# Designing a minibinder against a bacterial cytochrome c

A methionine lay exposed on a helix of the target, a bacterial cytochrome c, with a histidine one turn away and aromatic rings on the neighbouring helix. A 79-residue helical minibinder was modelled against this surface. All structures and binding effects described here were computed, not measured.

Target sequence: MKKTLKKLALVSMITMLSSSIFASEMKKGVEELSPEVRVLLVKEMQGIEQGMKDVFSYIIAGNWPEVKKIAVKIKESYILKQNLTKEQAHELDVKLPKGFLELDGKFHNQAGMLSHAADMENTELANFYTYKMQESCISCHSTYAQSKFPLFSKTLAEDVHSH

Starting binder: GPLEIFKSMSPKDQAKLIRELLKMSKKGKLDSAEQLLLGEFMDDFFFKYPKFNDRFFKSFKKDDDDEFDDILDDLEDDE

Modelled complex:
């Protein structure tokens, strides 16, 4: 019993320290970007959101050509890079956490996989990859953008409910 | 589990398995659970080897065994 209580206390302390490190790193997300770069990022996120909504509708309708068009557009959507100067692209690379950039790359690879599912007219794989893409969105928003998506934060969510 | 076994395979064997499962899927020989498992294998593989994504599916769509063999050779060099 004493060894078990000491192990639980140690695990709790390690968990608290890890949570503090995560909280500190989570605050170094999109709010560190300059206003100009942040506006371009928001525009890209709005375009991706609309694409995800449209893909849902086109999958349900069996409109595989339209699913492929949107999936390819998302896969090749370096709108943020296409609209950025070299200095702004460098800002993204140095200010955004490595984990953010990894999830962005994963998301675009998954969009490529959705385009292949559309080519095969495979409903199950298309549904699977839209699920994986949504999972990537949630991971990035909950980890690196809680200021914009406060309902992923227990503390911020309680504040939102109070208002 | 099956994803852990897949992850322990060589990249060459992973690519071969994915190609065979895709052929079976095209013939309607995979059930829904097997389709999702194929999805997990592909998600893992093409995250690790993203530069092979378009070549792989182009070779599959064309049923081009020679291009697939070139992909396998390039995977061995990229280990």
């Amino acid at each position: 019993m004493k060894k078990t209580l000491k192990k639980l206390a140690l695990v709790s302390m390690i968990t608290m320290l890890s949570s503090s490190i995560f909280a500190s790193e989570m605050k170094k997300g999109v709010e560190e970007l300059s206003p100009e770069v942040r506006v371009l990022l928001v525009k890209e996120m709005q375009g991706i959101e609309q694409g995800m909504k449209d893909v849902f509708s086109y999958i349900i309708a069996g409109n595989w050509p339209e699913v492929k068009k949107i999936a390819v557009k998302i896969k090749e959507s370096y709108i943020l890079k296409q609209n950025l100067t070299k200095e702004q692209a460098h800002e993204l690379d140095v200010k955004l956490p490595k984990g953010f950039l990894e999830l962005d790359g994963k998301f675009h690879n998954q969009a490529g996989m959705l385009s292949h599912a559309a080519d095969m007219e495979n409903t199950e794989l298309a549904n699977f990859y839209t699920y994986k893409m949504q999972e990537s969105c949630i991971s990035c928003h909950s980890t690196y953008a809680q200021s914009k998506f406060p309902l992923f934060s227990k503390t911020l969510a309680e504040d939102v409910h109070s208002h | 589990g099956p994803l852990e076994i897949f992850k322990s395979m060589s990249p060459k064997d992973q690519a071969k398995l994915i190609r065979e499962l895709l052929k079976m899927s095209k013939k309607g020989k995979l059930d829904s659970a097997e389709q999702l498992l194929l999805g997990e294998f592909m998600d893992d593989f093409f995250f690790k080897y993203p530069k092979f994504n378009d070549r792989f599916f182009k070779s599959f769509k064309k049923d081009d065994d020679d291009e697939f063999d070139d992909i396998l050779d390039d995977l061995e060099d990229d280990e």

The binder's third helix ran across target Met113, Phe128 and Tyr129, while its fourth faced Met113 and His116. Each trial mutated the best design so far, called the incumbent, which was replaced only when predicted binding improved.

## Trial 1: N53V, D54E and F57L

In the binder's fourth helix, Asn53 hydrogen-bonded to target His116, Asp54 formed a salt bridge with Lys75, and Phe57 lay against Met113 and His116. Mutating them together reduced predicted binding. Val53 touched Met113 and His116, Glu54 traded the salt bridge for a hydrogen bond to His116, and Leu57 reached only His116. Binder Met42 also lost Met113, and no single mutation could be blamed.

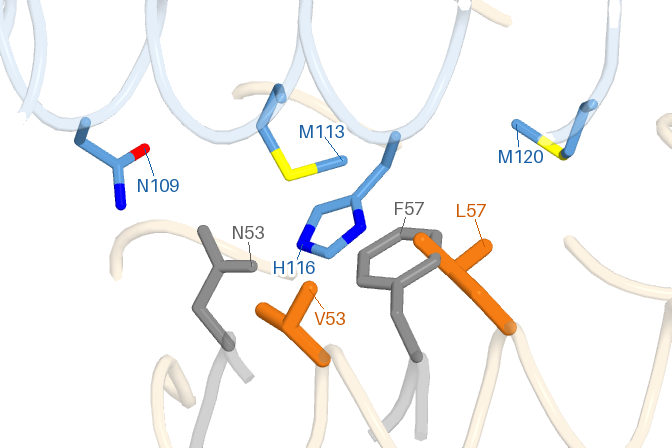
F57L and N53V near target Met113 and His116, with old side chains gray, new ones orange and target residues blue. Only one of the repeated predictions is pictured each time, with dashes for its possible hydrogen bonds; the text counts only contacts that most of the models share.

## Trial 2: F57Y

A hydroxyl was added to binder Phe57, the ring covering target Met113 and His116. Predicted affinity decreased. The variant could not be placed reliably, but a polar tip may have been costly to bury here.

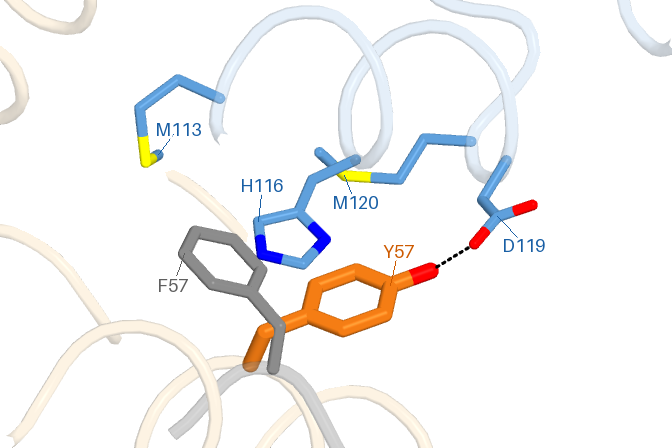
F57Y beside target Met113, His116, Asp119 and Met120.

## Trial 3: S32W, L36K and F57D

Binder Ser32 hydrogen-bonded to target Glu124, Leu36 touched Phe128, and Phe57 met Met113 and His116. With all three replaced, predicted binding was greatly reduced. No dependable arrangement emerged. Putting charges against nonpolar surfaces was a plausible cause, though the bulky tryptophan could have contributed.

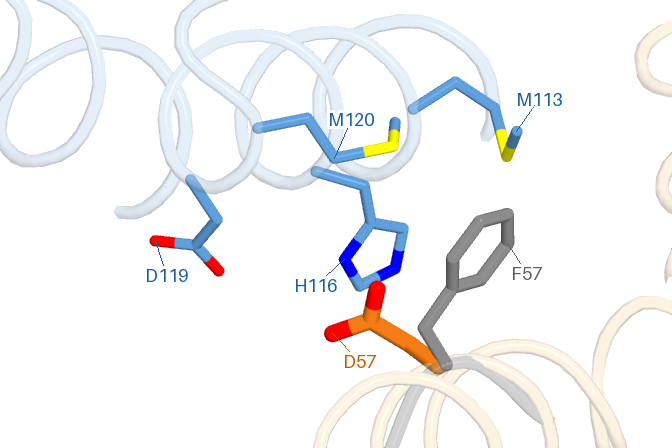
F57D, overlaid on the incumbent's pose, near target Met113 and His116.

## Trial 4: L22M, N53E and F57Y

These mutations replaced binder Leu22, which touched target Met120 from the second helix, along with Asn53 and Phe57, both contacting His116. A large decrease in predicted affinity followed, and the binding geometry was uncertain. The loss exceeded that from F57Y alone, suggesting an added cost from L22M, N53E or both.

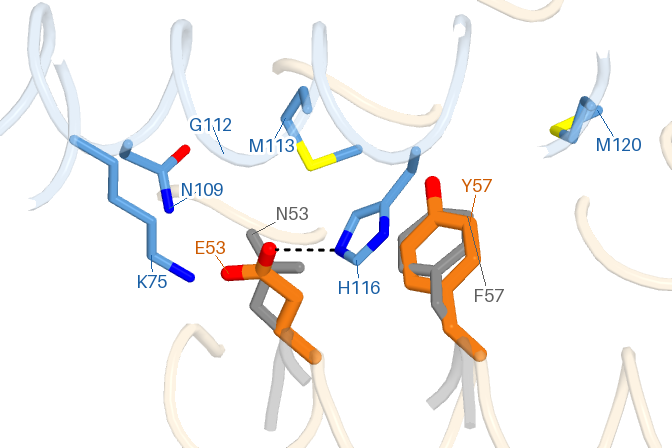
N53E and F57Y near target Asn109, Met113 and His116.

## Trial 5: F57S

Small, polar serine replaced the binder ring that rested on target Met113 and His116. Predicted affinity decreased sharply. The complex had no trustworthy structure, and serine probably left the nonpolar patch uncovered.

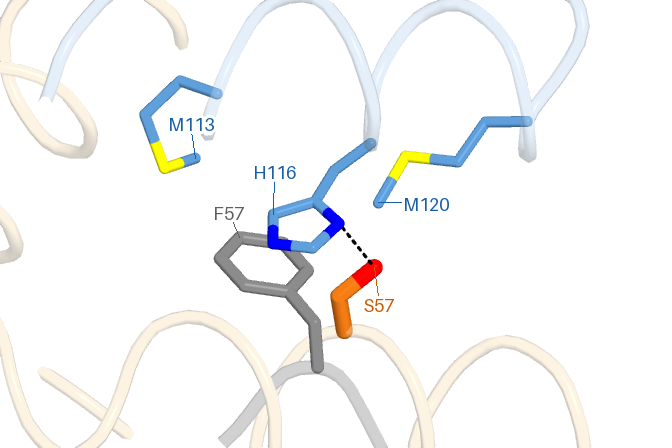
F57S facing target Met113, His116 and Met120.

## Trial 6: G39A

Gly39, in the binder's third helix, made a backbone hydrogen bond to target Tyr129. Adding a methyl group left predicted binding essentially unchanged, so glycine stayed. Ala39 touched target Phe128 in place of that bond, while binder Asp43 gained Phe128 contact and lost its hydrogen bond to Gln110. Gains and losses apparently cancelled.

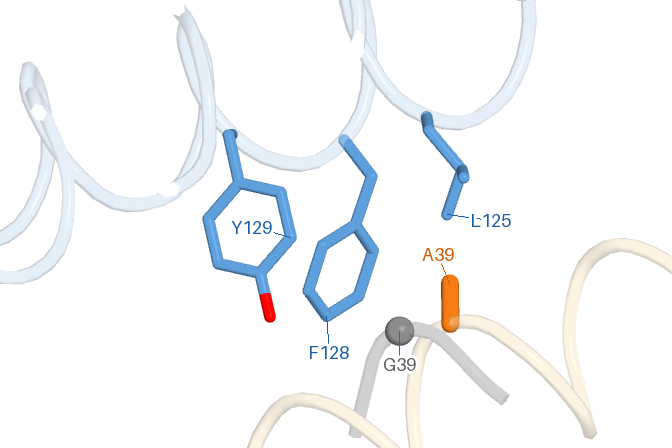
G39A beside target Leu125, Phe128 and Tyr129.

## Trial 7: M42K

Lysine replaced binder Met42, which nestled among target Met113, Leu125 and Tyr129. Predicted binding was severely reduced, with no reliable placement of the binder. Both side chains are long and flexible, so burying a charge was the likely problem.

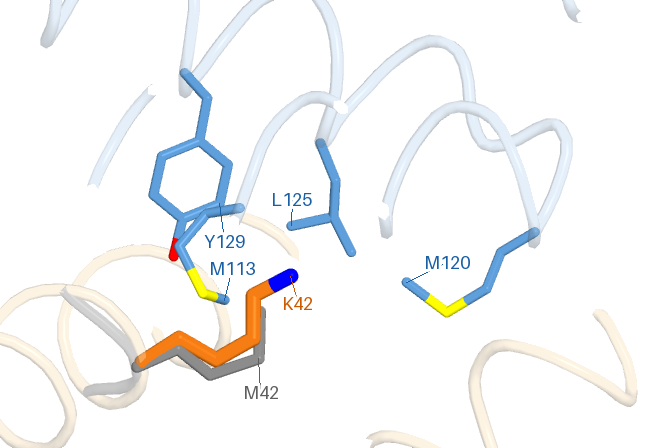
M42K, overlaid on the incumbent's pose, among target Met113, Leu125 and Tyr129.

## Trial 8: F46V

Binder Phe46 leaned on target Met113 from the third helix. With valine there, predicted affinity decreased greatly, and the new contacts were uncertain. Valine probably could not reach as far, and its branched shape also suits helices poorly.

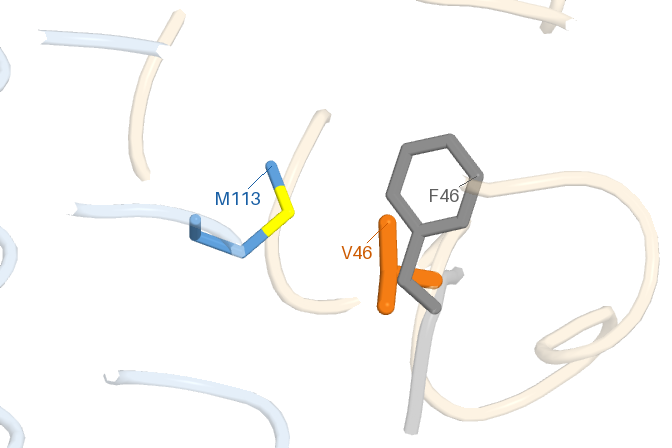
F46V next to target Met113.

## Trial 9: F57A

Binder Phe57, against target Met113 and His116, was trimmed to alanine. The result was a large reduction in predicted binding, without a credible bound structure. Since nonpolar alanine fared like serine, lost bulk seemed sufficient to explain both.

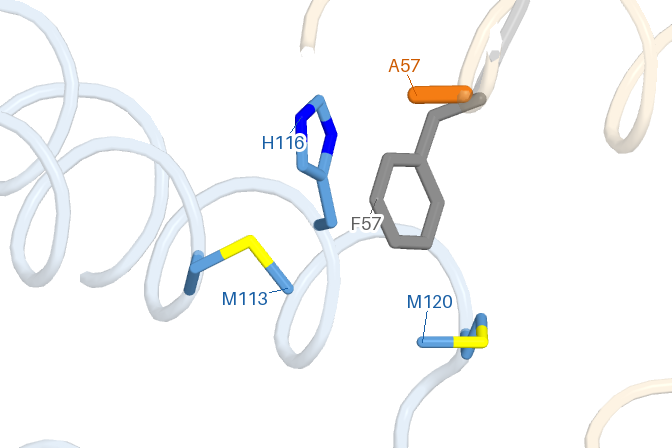
F57A, overlaid on the incumbent's pose, near target Met113, His116 and Met120.

## Trial 10: F57M

A flexible nonpolar chain replaced the same binder ring over target Met113 and His116. Predicted affinity decreased, though less than with alanine. The geometry was again unsettled, but methionine may have supplied some of the bulk without the flat face.

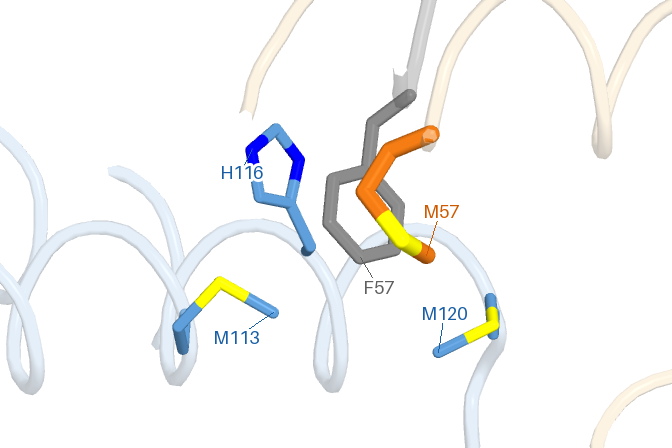
F57M alongside target Met113, His116 and Met120.

## Trial 11: N53M

Binder Asn53, hydrogen-bonded to target His116, became methionine. Predicted binding improved, and this design became the incumbent. Met53 stretched across target Asn109, Gly112, Met113 and His116, probably filling the hollow left by glycine's lack of a side chain. Elsewhere, binder Asp54 gained a hydrogen bond to His116, Phe57 reached Met120, and Leu38 met Leu125.

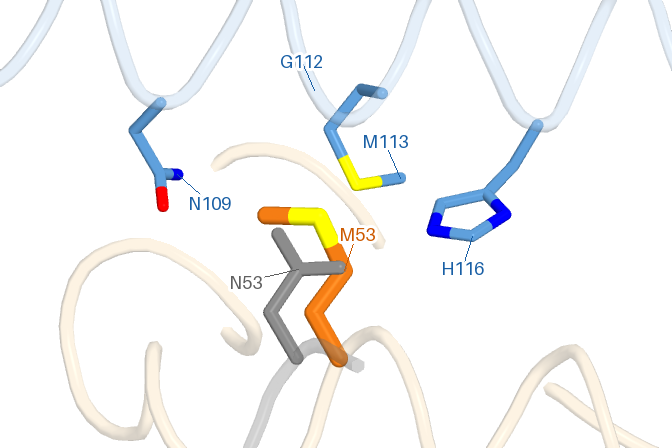
N53M with target Asn109, Gly112, Met113 and His116.

## Trial 12: F57H

Histidine replaced binder Phe57, which now touched target Met113, His116 and Met120. Predicted binding was strongly reduced. His57 stayed against His116 and hydrogen-bonded to it and Asp119, but lost both methionines. Polar bonds apparently could not repay the missing hydrophobic contact.

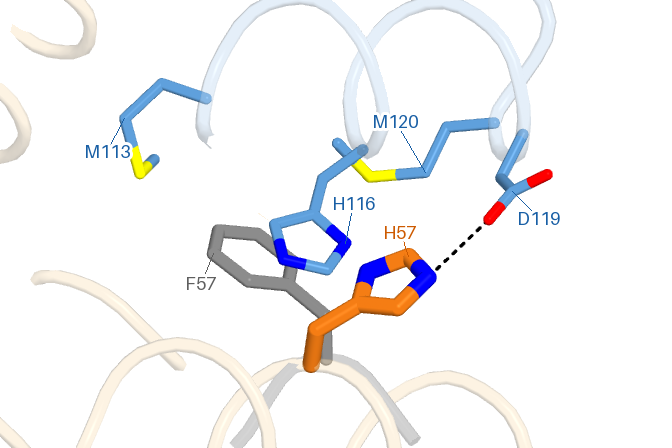
F57H among target Met113, His116, Asp119 and Met120.

## Trial 13: D43Q

Binder Asp43 hydrogen-bonded to target Gln110 and lay against Tyr129, bonding to it through the backbone. Glutamine increased predicted affinity and was carried forward with Met53. Gln43 kept both hydrogen bonds, while its packing shifted to target Lys132. A longer, neutral side chain may have been easier to shield from water beside the target's aromatic rings.

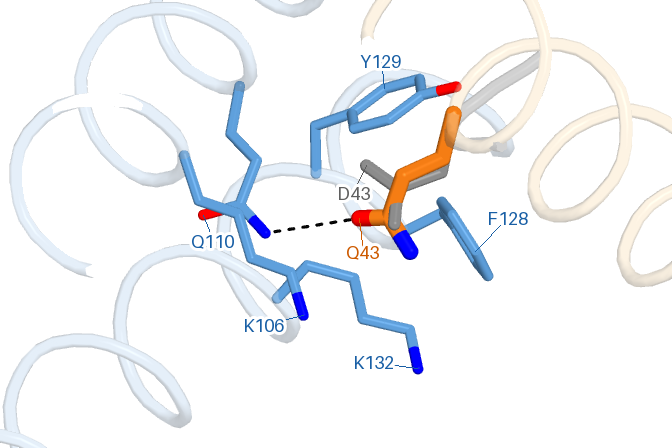
D43Q near target Gln110, Tyr129 and Lys132.

## Trial 14: S25T, L36P and F60M

Binder Ser25 hydrogen-bonded to Asn122 in a target loop, Leu36 contacted Phe128, and Phe60 contacted Met120. Together, the mutations reduced predicted binding. Thr25 and Pro36 only grazed their partners, and Met60 made no lasting contact. Proline may also have distorted the third helix, but the effects were not separated.

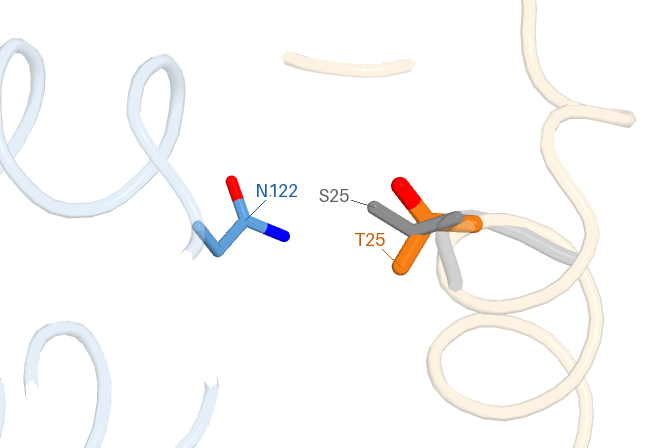
S25T beside target Asn122.

## Trial 15: A15L, E20K and F47Q

Ala15 and Glu20, in the binder's second helix, had no consistent target contact, whereas Phe47 rested on target Lys106 and Asn109. Predicted affinity increased, and all three mutations joined the incumbent. Gln47 preserved that packing and added hydrogen bonds to Asn109 and the Lys106 backbone, although binder Met42 lost Tyr129. Leu15 and Lys20 remained disengaged, making glutamine's fit to this polar edge the likeliest explanation, though it was not tested alone.

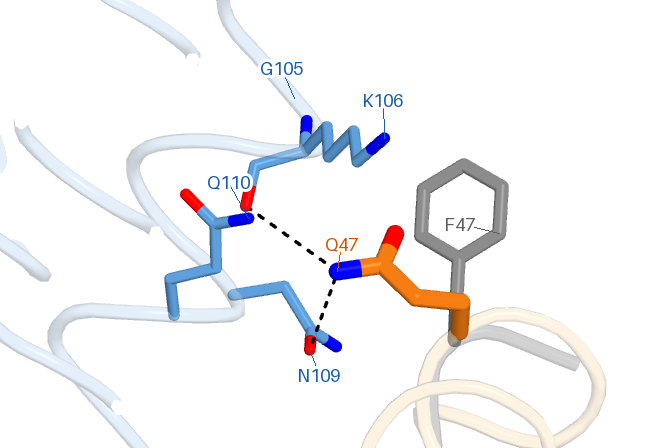
F47Q near target Lys106, Asn109 and Gln110.

## Trial 16: G39L

Leucine replaced binder Gly39, whose backbone bonded to target Tyr129. Predicted affinity decreased steeply. Leu39 contacted target Leu125 and Phe128, and binder Gln43 gained contacts with Phe128 and Tyr129. However, the backbone bond at 39 disappeared, and binder Ser25, Leu38 and Glu40 lost their contacts with Asn122, Leu125 and Phe128, respectively. A space that tolerated alanine was probably wedged open by leucine.

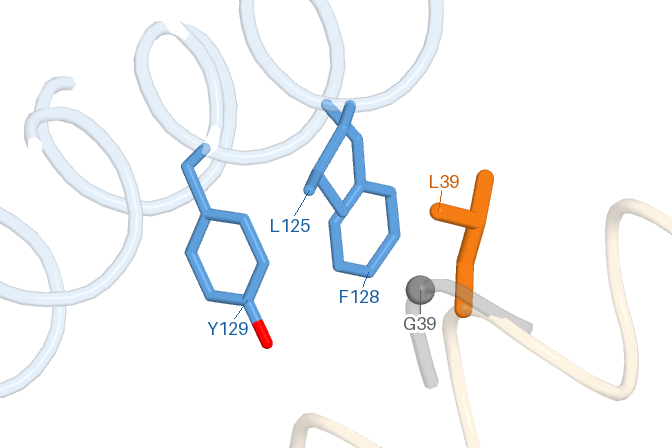
G39L facing target Leu125, Phe128 and Tyr129.

## Trial 17: Q47D

Aspartate replaced binder Gln47, which hydrogen-bonded to target Asn109 and the Lys106 backbone. Predicted binding was greatly reduced. Asp47 scarcely reached either residue, despite the lysine's opposite charge. It was probably too short, and it lacked glutamine's hydrogen-bond donor.

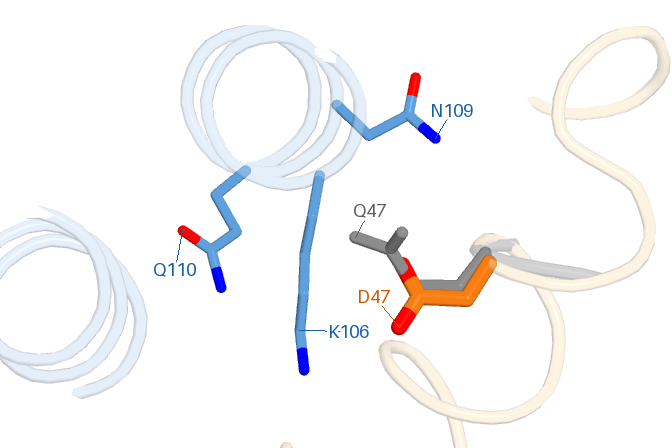
Q47D beside target Lys106, Asn109 and Gln110.

## The final design

The best design came from trial 15 and carried A15L, E20K, D43Q, F47Q and N53M. Its predicted binding was greatly improved over the start, and its interface was modelled with confidence.

Final binder: GPLEIFKSMSPKDQLKLIRKLLKMSKKGKLDSAEQLLLGEFMQDFFQKYPKFMDRFFKSFKKDDDDEFDDILDDLEDDE

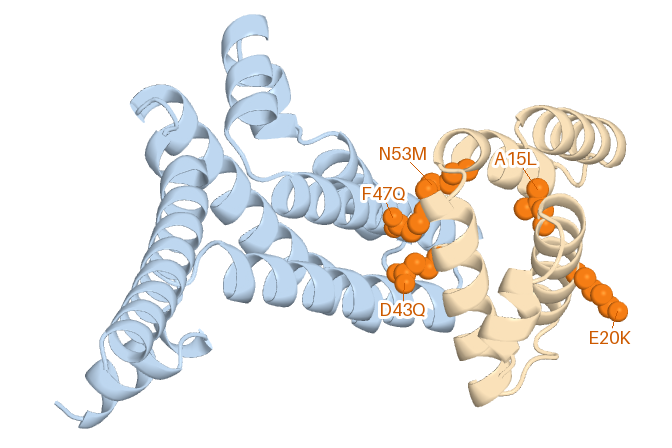
The final complex, with the target pale blue, the binder pale orange and side chains that differ from the start as orange spheres.

## What this target wants from a binder

The predictions favored a hydrophobic core around target Met113, built from binder Met42, Phe46, Met53 and Phe57. Phenylalanine outperformed every replacement at 57, while a long nonpolar chain at 53 suited the surface over target Gly112. Binder Leu22 and Phe60 extended this core to target Met120, and Leu36 and Leu38 to Phe128 and Leu125, though none was tested alone.

At the polar edge, the predictions favored glutamine at binder position 43 and probably at 47, long enough to hydrogen-bond to target Gln110, Asn109 and the Lys106 backbone. Binder position 39 was best kept small, as glycine or alanine. They disfavored lysine at 42, valine at 46, small or polar residues at 57, aspartate at 47 and bulk at 39.